Tuning a nanobody against a MoaF-like protein

The target is a MoaF-like domain-containing protein from Pseudonocardiaceae, possibly a single domain of it: MAAQLVGKTFAADLGPLQVRCTYESATRMTFVVTSGAGMTADGHTETVDVEIVEIRPQVYLVSWQEADGATVVHVEDLAASTLQSIVTLDGRLHRLTGTIKEI

The starting nanobody, numbered sequentially along its chain: QVQLVESGGGLVQAGGSLRLSCAASGFTVSSYNMHWYRQAPGKEREWVAAILAVGGVTHYADSVKGRFTISRDNAKNTVYLQMNSLKPEDTAVYYCNVANYPRRRILLDYWGQGTQVTVSS

Folding the sequences together gives this model.
């Protein structure tokens, strides 16, 4: 159950890529790219259908598809404040690591 | 018909303040994510701020955080950008934008005509 995410906004800091994620429900999230670092446009905003799986207390597997065809998987460890991000687009896998924290 | 009309730009001294307005018609501003962008001469358009439909959550580019505030007045169907502690590097044409991706069957991506902000030293 995704109760620790719903109704909250998180700062995802993946090095030069910075994103803000607001979980409006257990199945819907809106993200804003606040720094795209040339990988995506600053201000890019999408509301996506998410699947959230609690791996263990405070650790969530979150996945979604974006309008450009990208698939995204996050492992959000709220206890450690760590984030693993896997993005697949155009047959290429991109891995980013960083931090996540409630803001 | 969707229309965004910006106003409130002008000439102001460094350290001064301005409030920009974006009057919207053809949609309800509180139902969509709304943005301000700016473009200085010879530069690419730069994202400035967002106010989300969900909860009215706000986000800012690092260059303006702490100085600018995005807000909305649902009764007037208007989005604002309060700009304080203005610097010459804030000089640009400011654009209001509504963008909505595939969660909706109708994709919105509309821009206003822009309003000029000039900050003198």

Every structure and effect described here comes from a computed prediction, and none has been confirmed by experiment.

The first step is L52A+R103K. The binder's Leu52, in CDR2, rests on the target's Thr30 and Val32, while Arg103, in CDR3, forms a salt bridge with target Asp49 near the like-charged Arg28. The pair is predicted to be very harmful, and the starting design stays the parent, the best design so far. The variant has no reliable placement on the target. Lysine keeps the charge whereas alanine removes most of a hydrophobic side chain, so position 52 is the likelier cause, though this step cannot separate them.

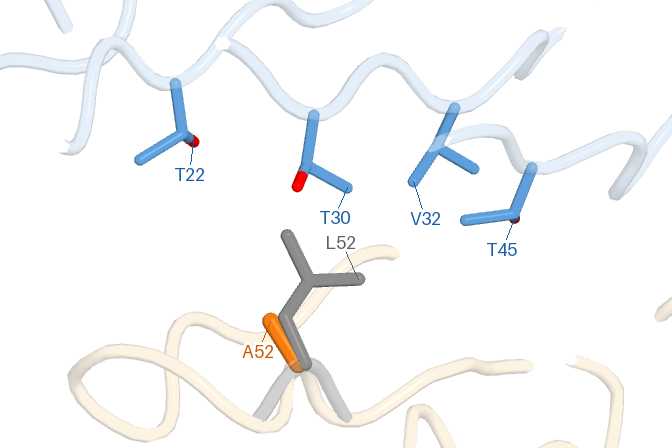
L52A near target Thr30 and Val32, with the variant laid onto the parent's pose, the old side chain gray, the new one orange and target residues blue. Throughout, dashed lines are the polar contacts of just the one model drawn; only those that persist from model to model count as bonds in the text.

Next comes N33F, in CDR1, where asparagine lies against the target's Thr45. The variant is expected to be a much weaker binder and is dropped. Again no dependable pose emerges, perhaps because a phenyl ring is too bulky for a spot that held a small polar amide.

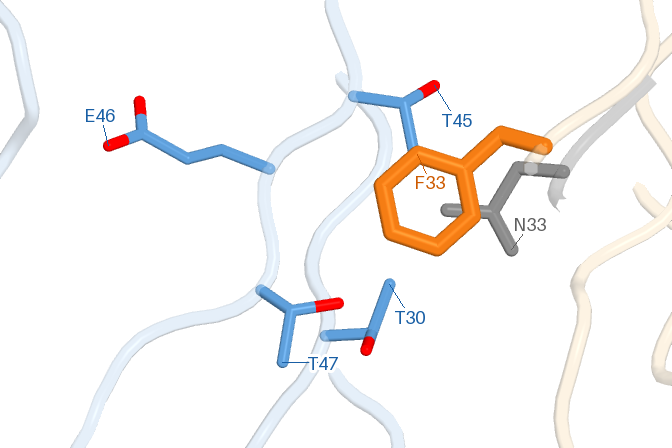
N33F with target Thr30, Thr45, Glu46 and Thr47.

R103V changes the arginine alone, the one paired with target Asp49. It is predicted to be harmless but brings no gain, so the parent stays. Valine makes no lasting contact with the target. Losing the salt bridge may be offset by relieving the repulsion from Arg28, and the result strengthens the suspicion that L52A did the earlier damage.

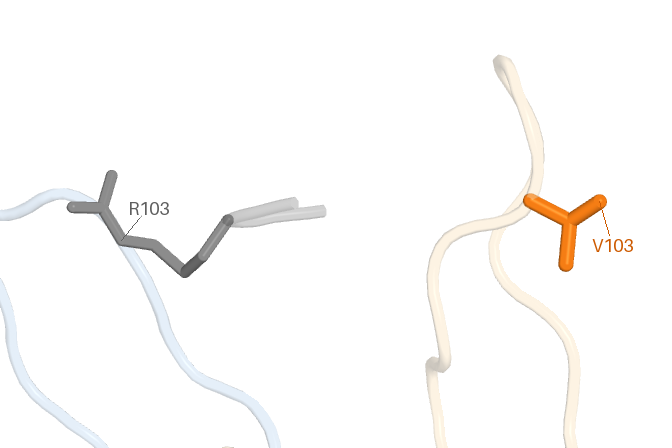
R103V, with the parent laid onto the new pose and no target residue near enough to draw.

V54D+Y101V alters two loops. Val54 in CDR2 touches the target's Thr22 and Glu24, and Tyr101 in CDR3 touches its His44 and Glu46. The combination is inferior by the score and is set aside. Asp54 puts a negative charge against Glu24, and Val101 makes no consistent contact. Repulsion and lost packing are both plausible costs.

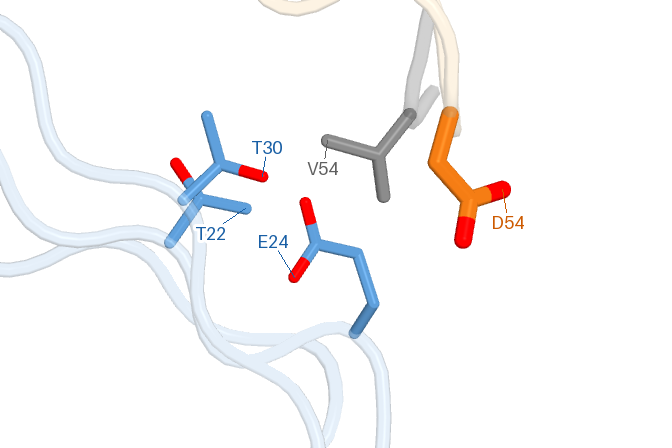
V54D with target Thr22, Glu24 and Thr30.

L52V shortens the leucine that covers target Thr30 and Val32 by one carbon. This is predicted to be harmful and is not kept. Val52 touches only Thr30, and the binder's Val54 loses its contact with Thr22. Leucine's reach may help seat the whole loop against the target's strands.

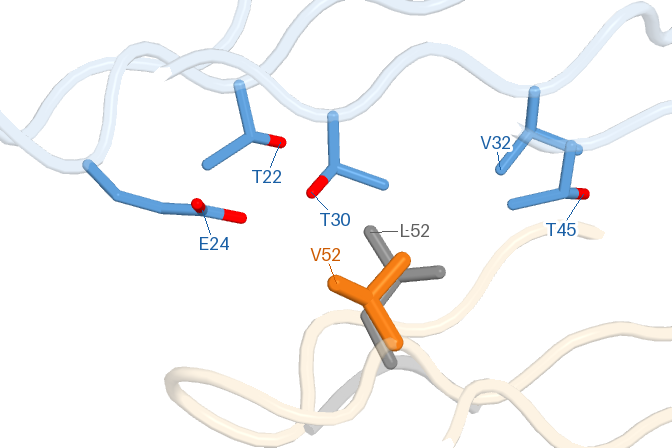
L52V with target Thr22, Thr30 and Val32.

V54Y puts an aromatic ring in place of the valine on target Thr22 and Glu24. The variant is expected to be a much stronger binder and becomes the parent. Tyr54 touches the same two residues, and Leu52 actually gives up its contact with target Val32, so new partners do not explain the gain. A broad ring probably covers this stretch of strand more fully than valine can.

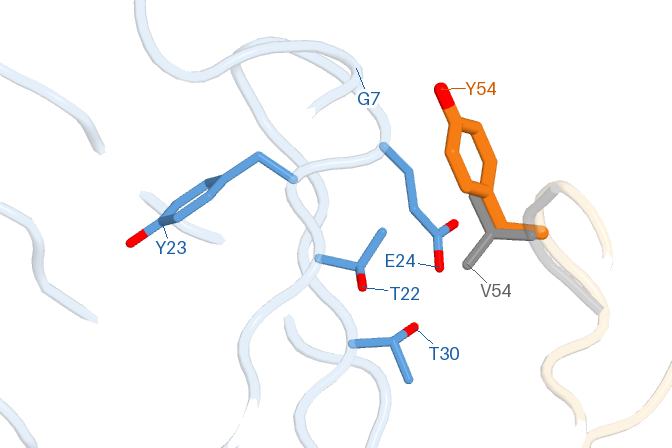
V54Y with target Gly7, Thr22 and Glu24.

V57G removes a CDR2 side chain that only grazes the target's Thr9 and Thr22. By the score it is far inferior, and it is discarded. The variant finds no convincing pose. Such light contacts hardly account for that, but valine may support the loop's shape, which flexible glycine would loosen.

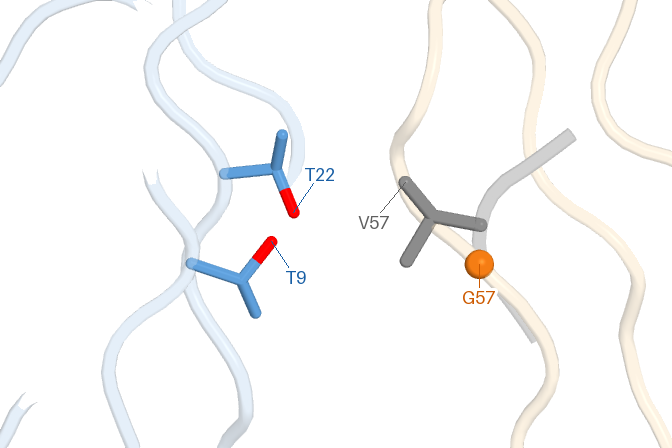
V57G with target Thr9 and Thr22.

H35Y enlarges the CDR1 histidine that hydrogen-bonds to target Thr45. The prediction is that it is very harmful, so the histidine stays. Tyr35 still hydrogen-bonds to Thr45 and also leans on it, while the binder's Asn33 loses touch with that residue. These contacts leave the size of the drop unexplained, though crowding would fit both this result and N33F.

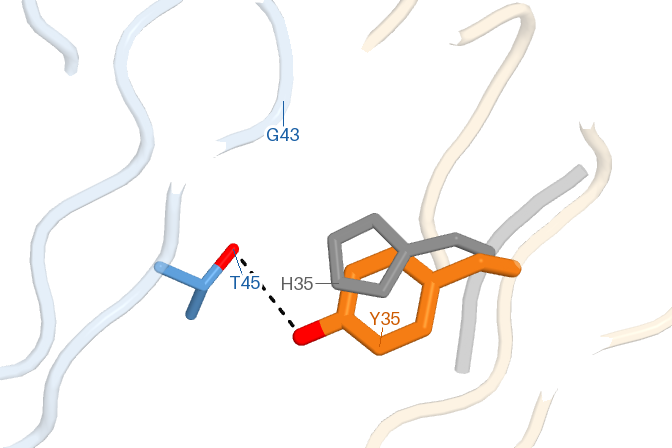
H35Y with target Gly43 and Thr45.

P102Y replaces a CDR3 proline that just brushes the target's Thr47. It is predicted to be helpful and joins V54Y in the parent. Tyr102 lies against target Arg28 and Thr47, the backbone of Tyr101 gains a hydrogen bond to the backbone of Thr47, and the binder's Arg104 reaches target Ala67. Besides adding surface, removing proline's constraint probably lets the loop line up with the target strand.

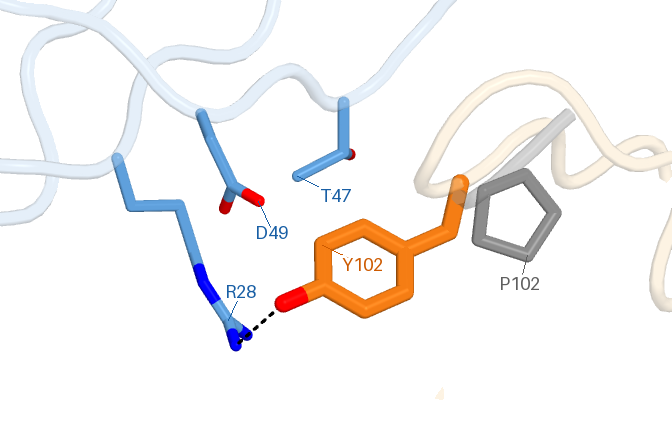
P102Y with target Arg28, Thr47 and Asp49.

Y102H+R103A changes both that tyrosine, on target Arg28 and Thr47, and the arginine salt-bridged to Asp49. The pair is level with the parent by the score and is not adopted. His102 keeps Thr47 and hydrogen-bonds to Asp49, Ala103 makes only glancing contact, and Tyr54 picks up target Gly7. The new bond may compensate, but the salt bridge again looks dispensable.

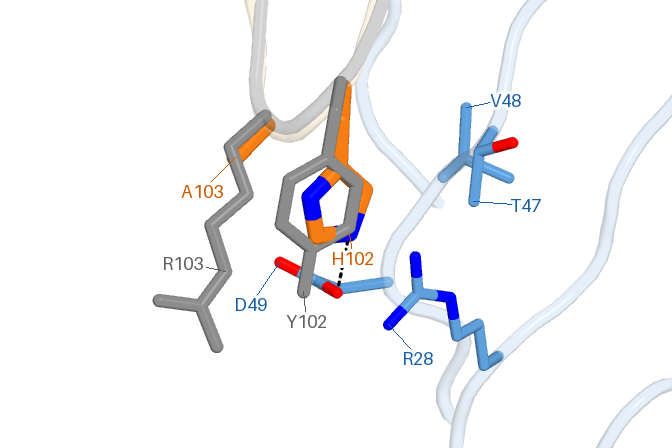
Y102H+R103A with target Arg28, Thr47 and Asp49.

Y101H swaps the ring that touches target His44 and Glu46, at the residue whose backbone bonds to Thr47. It is predicted to be harmless, and the parent is unchanged. His101 loses His44 but keeps Glu46 and the backbone bond, suggesting that the His44 contact adds little.

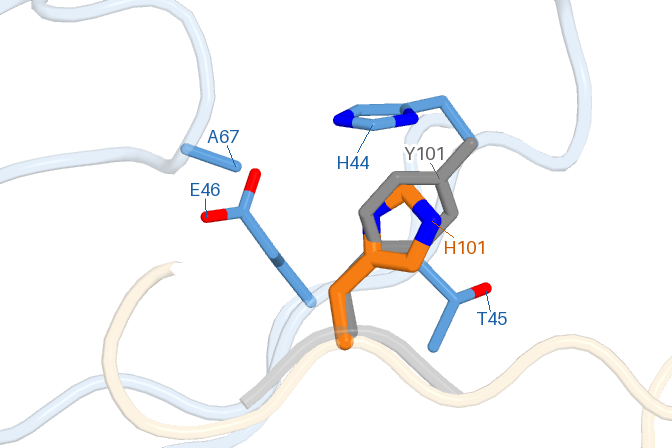
Y101H with target His44 and Glu46.

Y54F takes the hydroxyl off the tyrosine lying on target Thr22 and Glu24. Expected binding is about the same, and tyrosine is retained. Phe54 keeps both contacts and adds target Gly7, while Tyr102 gains a hydrogen bond to Asp49. The benefit at position 54 therefore seems to come from the ring rather than the hydroxyl.

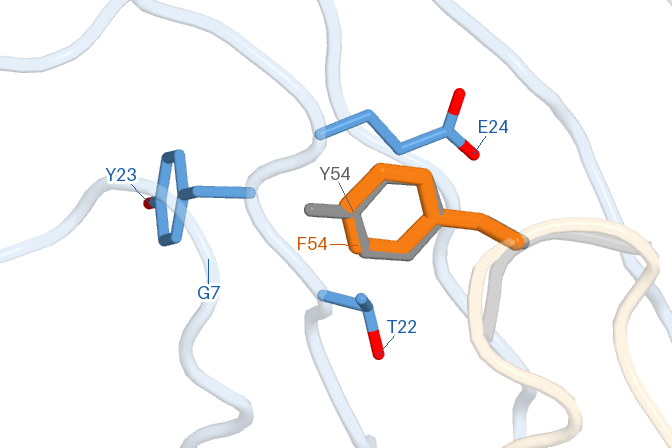
Y54F with target Gly7, Thr22 and Glu24.

Y101K brings a positive charge to the position that touches target His44 and Glu46. The score neither favors nor penalizes it, so it is not carried forward. Lys101 loses both packing contacts and forms no salt bridge with Glu46, but its backbone bond to Thr47 survives, and Tyr102 again bonds to Asp49. In this parent, the main chain at 101 appears to matter more than the side chain.

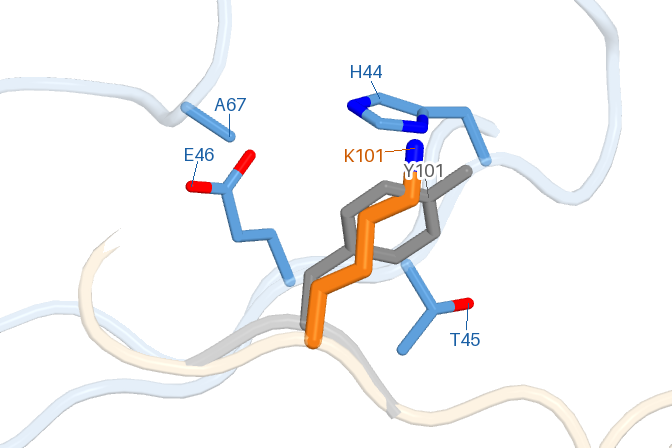
Y101K with target His44 and Glu46.

L52G strips away the leucine, which now touches only target Thr30. This variant is expected to be a far weaker binder and is rejected. It has no trustworthy pose, like the variant carrying L52A. Together with L52V, that suggests this site needs a sizable hydrophobic side chain, although glycine may also unsettle the loop.

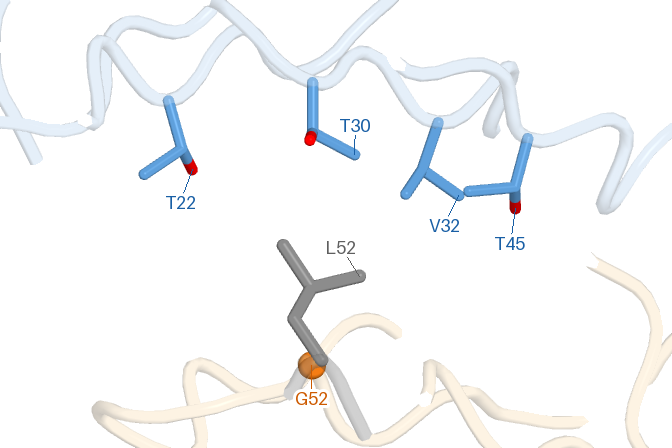
L52G with target Thr22, Thr30 and Val32.

V57I adds a carbon to the valine that skims target Thr9 and Thr22. It is predicted to be harmless, with no advantage, and valine stays. Isoleucine touches both residues just as lightly, and elsewhere Arg104 picks up target Gln65. That either branched residue works, while glycine does not, fits a role in shaping CDR2.

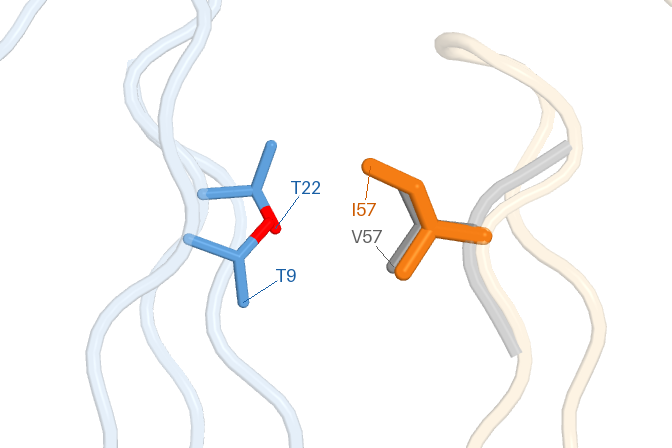
V57I with target Thr9 and Thr22.

A50V+Y101I pairs a change at a CDR2 alanine that has no regular target contact with another at the tyrosine on target His44 and Glu46. The result is superior by the score, and both mutations enter the parent. Val50 reaches target Val32, and Ile101 keeps Glu46 and the backbone bond to Thr47. Arg104 gains Gln65, while the binder's Asn33 and His35 lose their contacts with Thr45. The valine-on-valine contact is an appealing explanation, but neither mutation is tested alone, so the credit belongs to the pair.

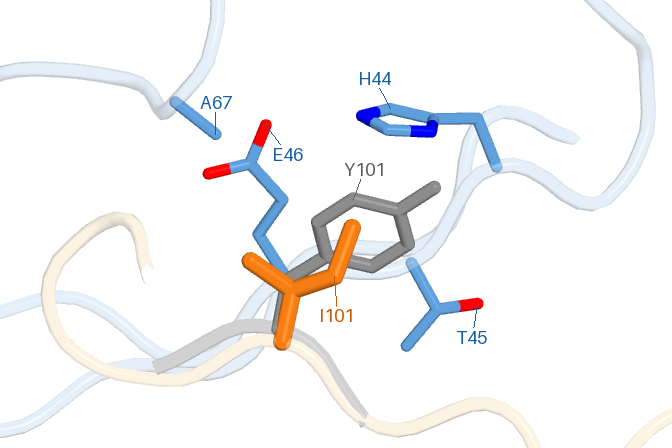
Y101I with target His44, Thr45 and Glu46.

R104K exchanges the CDR3 arginine that runs along target Gln65, Glu66 and Ala67 for the other long basic residue. Predicted binding is essentially unchanged, so the arginine remains. Lys104 keeps all three contacts and adds a hydrogen bond to Gln65. Either side chain seems able to span this patch.

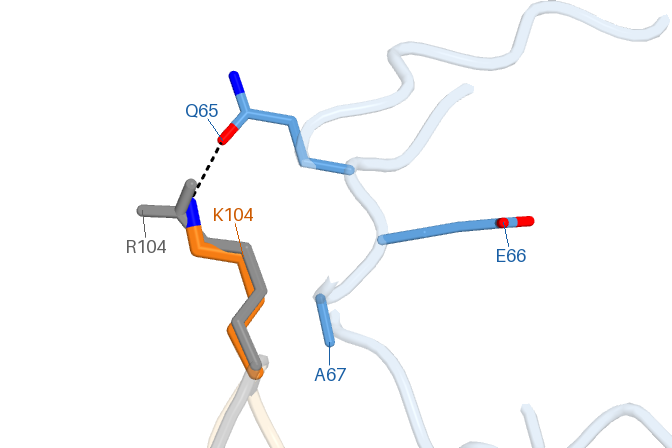
R104K with target Gln65, Glu66 and Ala67.

Y102P puts proline back in place of the tyrosine on target Arg28 and Thr47. The reversal is predicted to be harmful, and Tyr102 is kept. Pro102 has no persistent target contact, Ile101 loses Glu46, and both Ile101 and Arg103 lose their backbone hydrogen bonds to Thr47. This supports the inference that proline keeps CDR3 from pairing with the target strand.

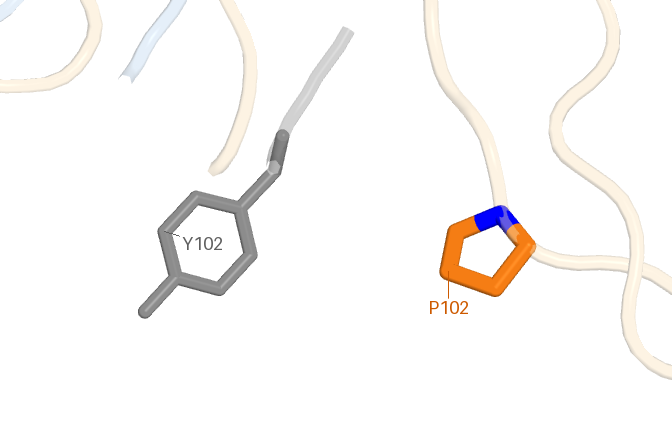
Y102P, with the parent laid onto the new pose and no target residue near enough to draw.

The best design is A50V+V54Y+Y101I+P102Y, which has a confidently modelled interface and is expected to be a much stronger binder than the start. Its sequence is: QVQLVESGGGLVQAGGSLRLSCAASGFTVSSYNMHWYRQAPGKEREWVAVILAYGGVTHYADSVKGRFTISRDNAKNTVYLQMNSLKPEDTAVYYCNVANIYRRRILLDYWGQGTQVTVSS

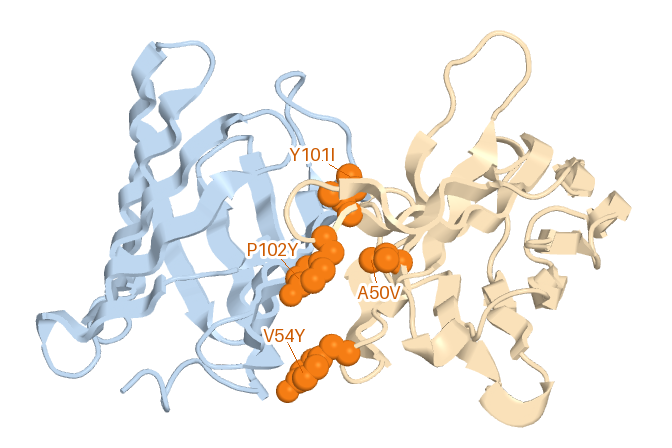
The final complex, with the target pale blue, the binder pale orange and the side chains that differ from the start as orange spheres.

Against this target, the predictions favor hydrophobic cover from CDR2. That means leucine at 52 on target Thr30, an aromatic ring at 54 over Thr22 and Glu24, and valine or isoleucine at 57. Val50, favored together with Ile101, meets target Val32, as do the binder's Trp47 and His59, which no step changes.

In CDR3, they favor a backbone that can hydrogen-bond to target Thr47 from positions 101 and 103, with tyrosine at 102 against Arg28 and Thr47, or histidine as tested alongside Ala103. Position 101 accepts varied side chains once that pairing is in place, 104 takes arginine or lysine, and the salt bridge from 103 to Asp49 appears optional.

The changes to avoid are smaller residues at 52, glycine at 57, proline at 102, and large aromatics at 33 or 35 near target Thr45. An acid at 54, beside target Glu24, is also suspect, though it is only seen together with another mutation.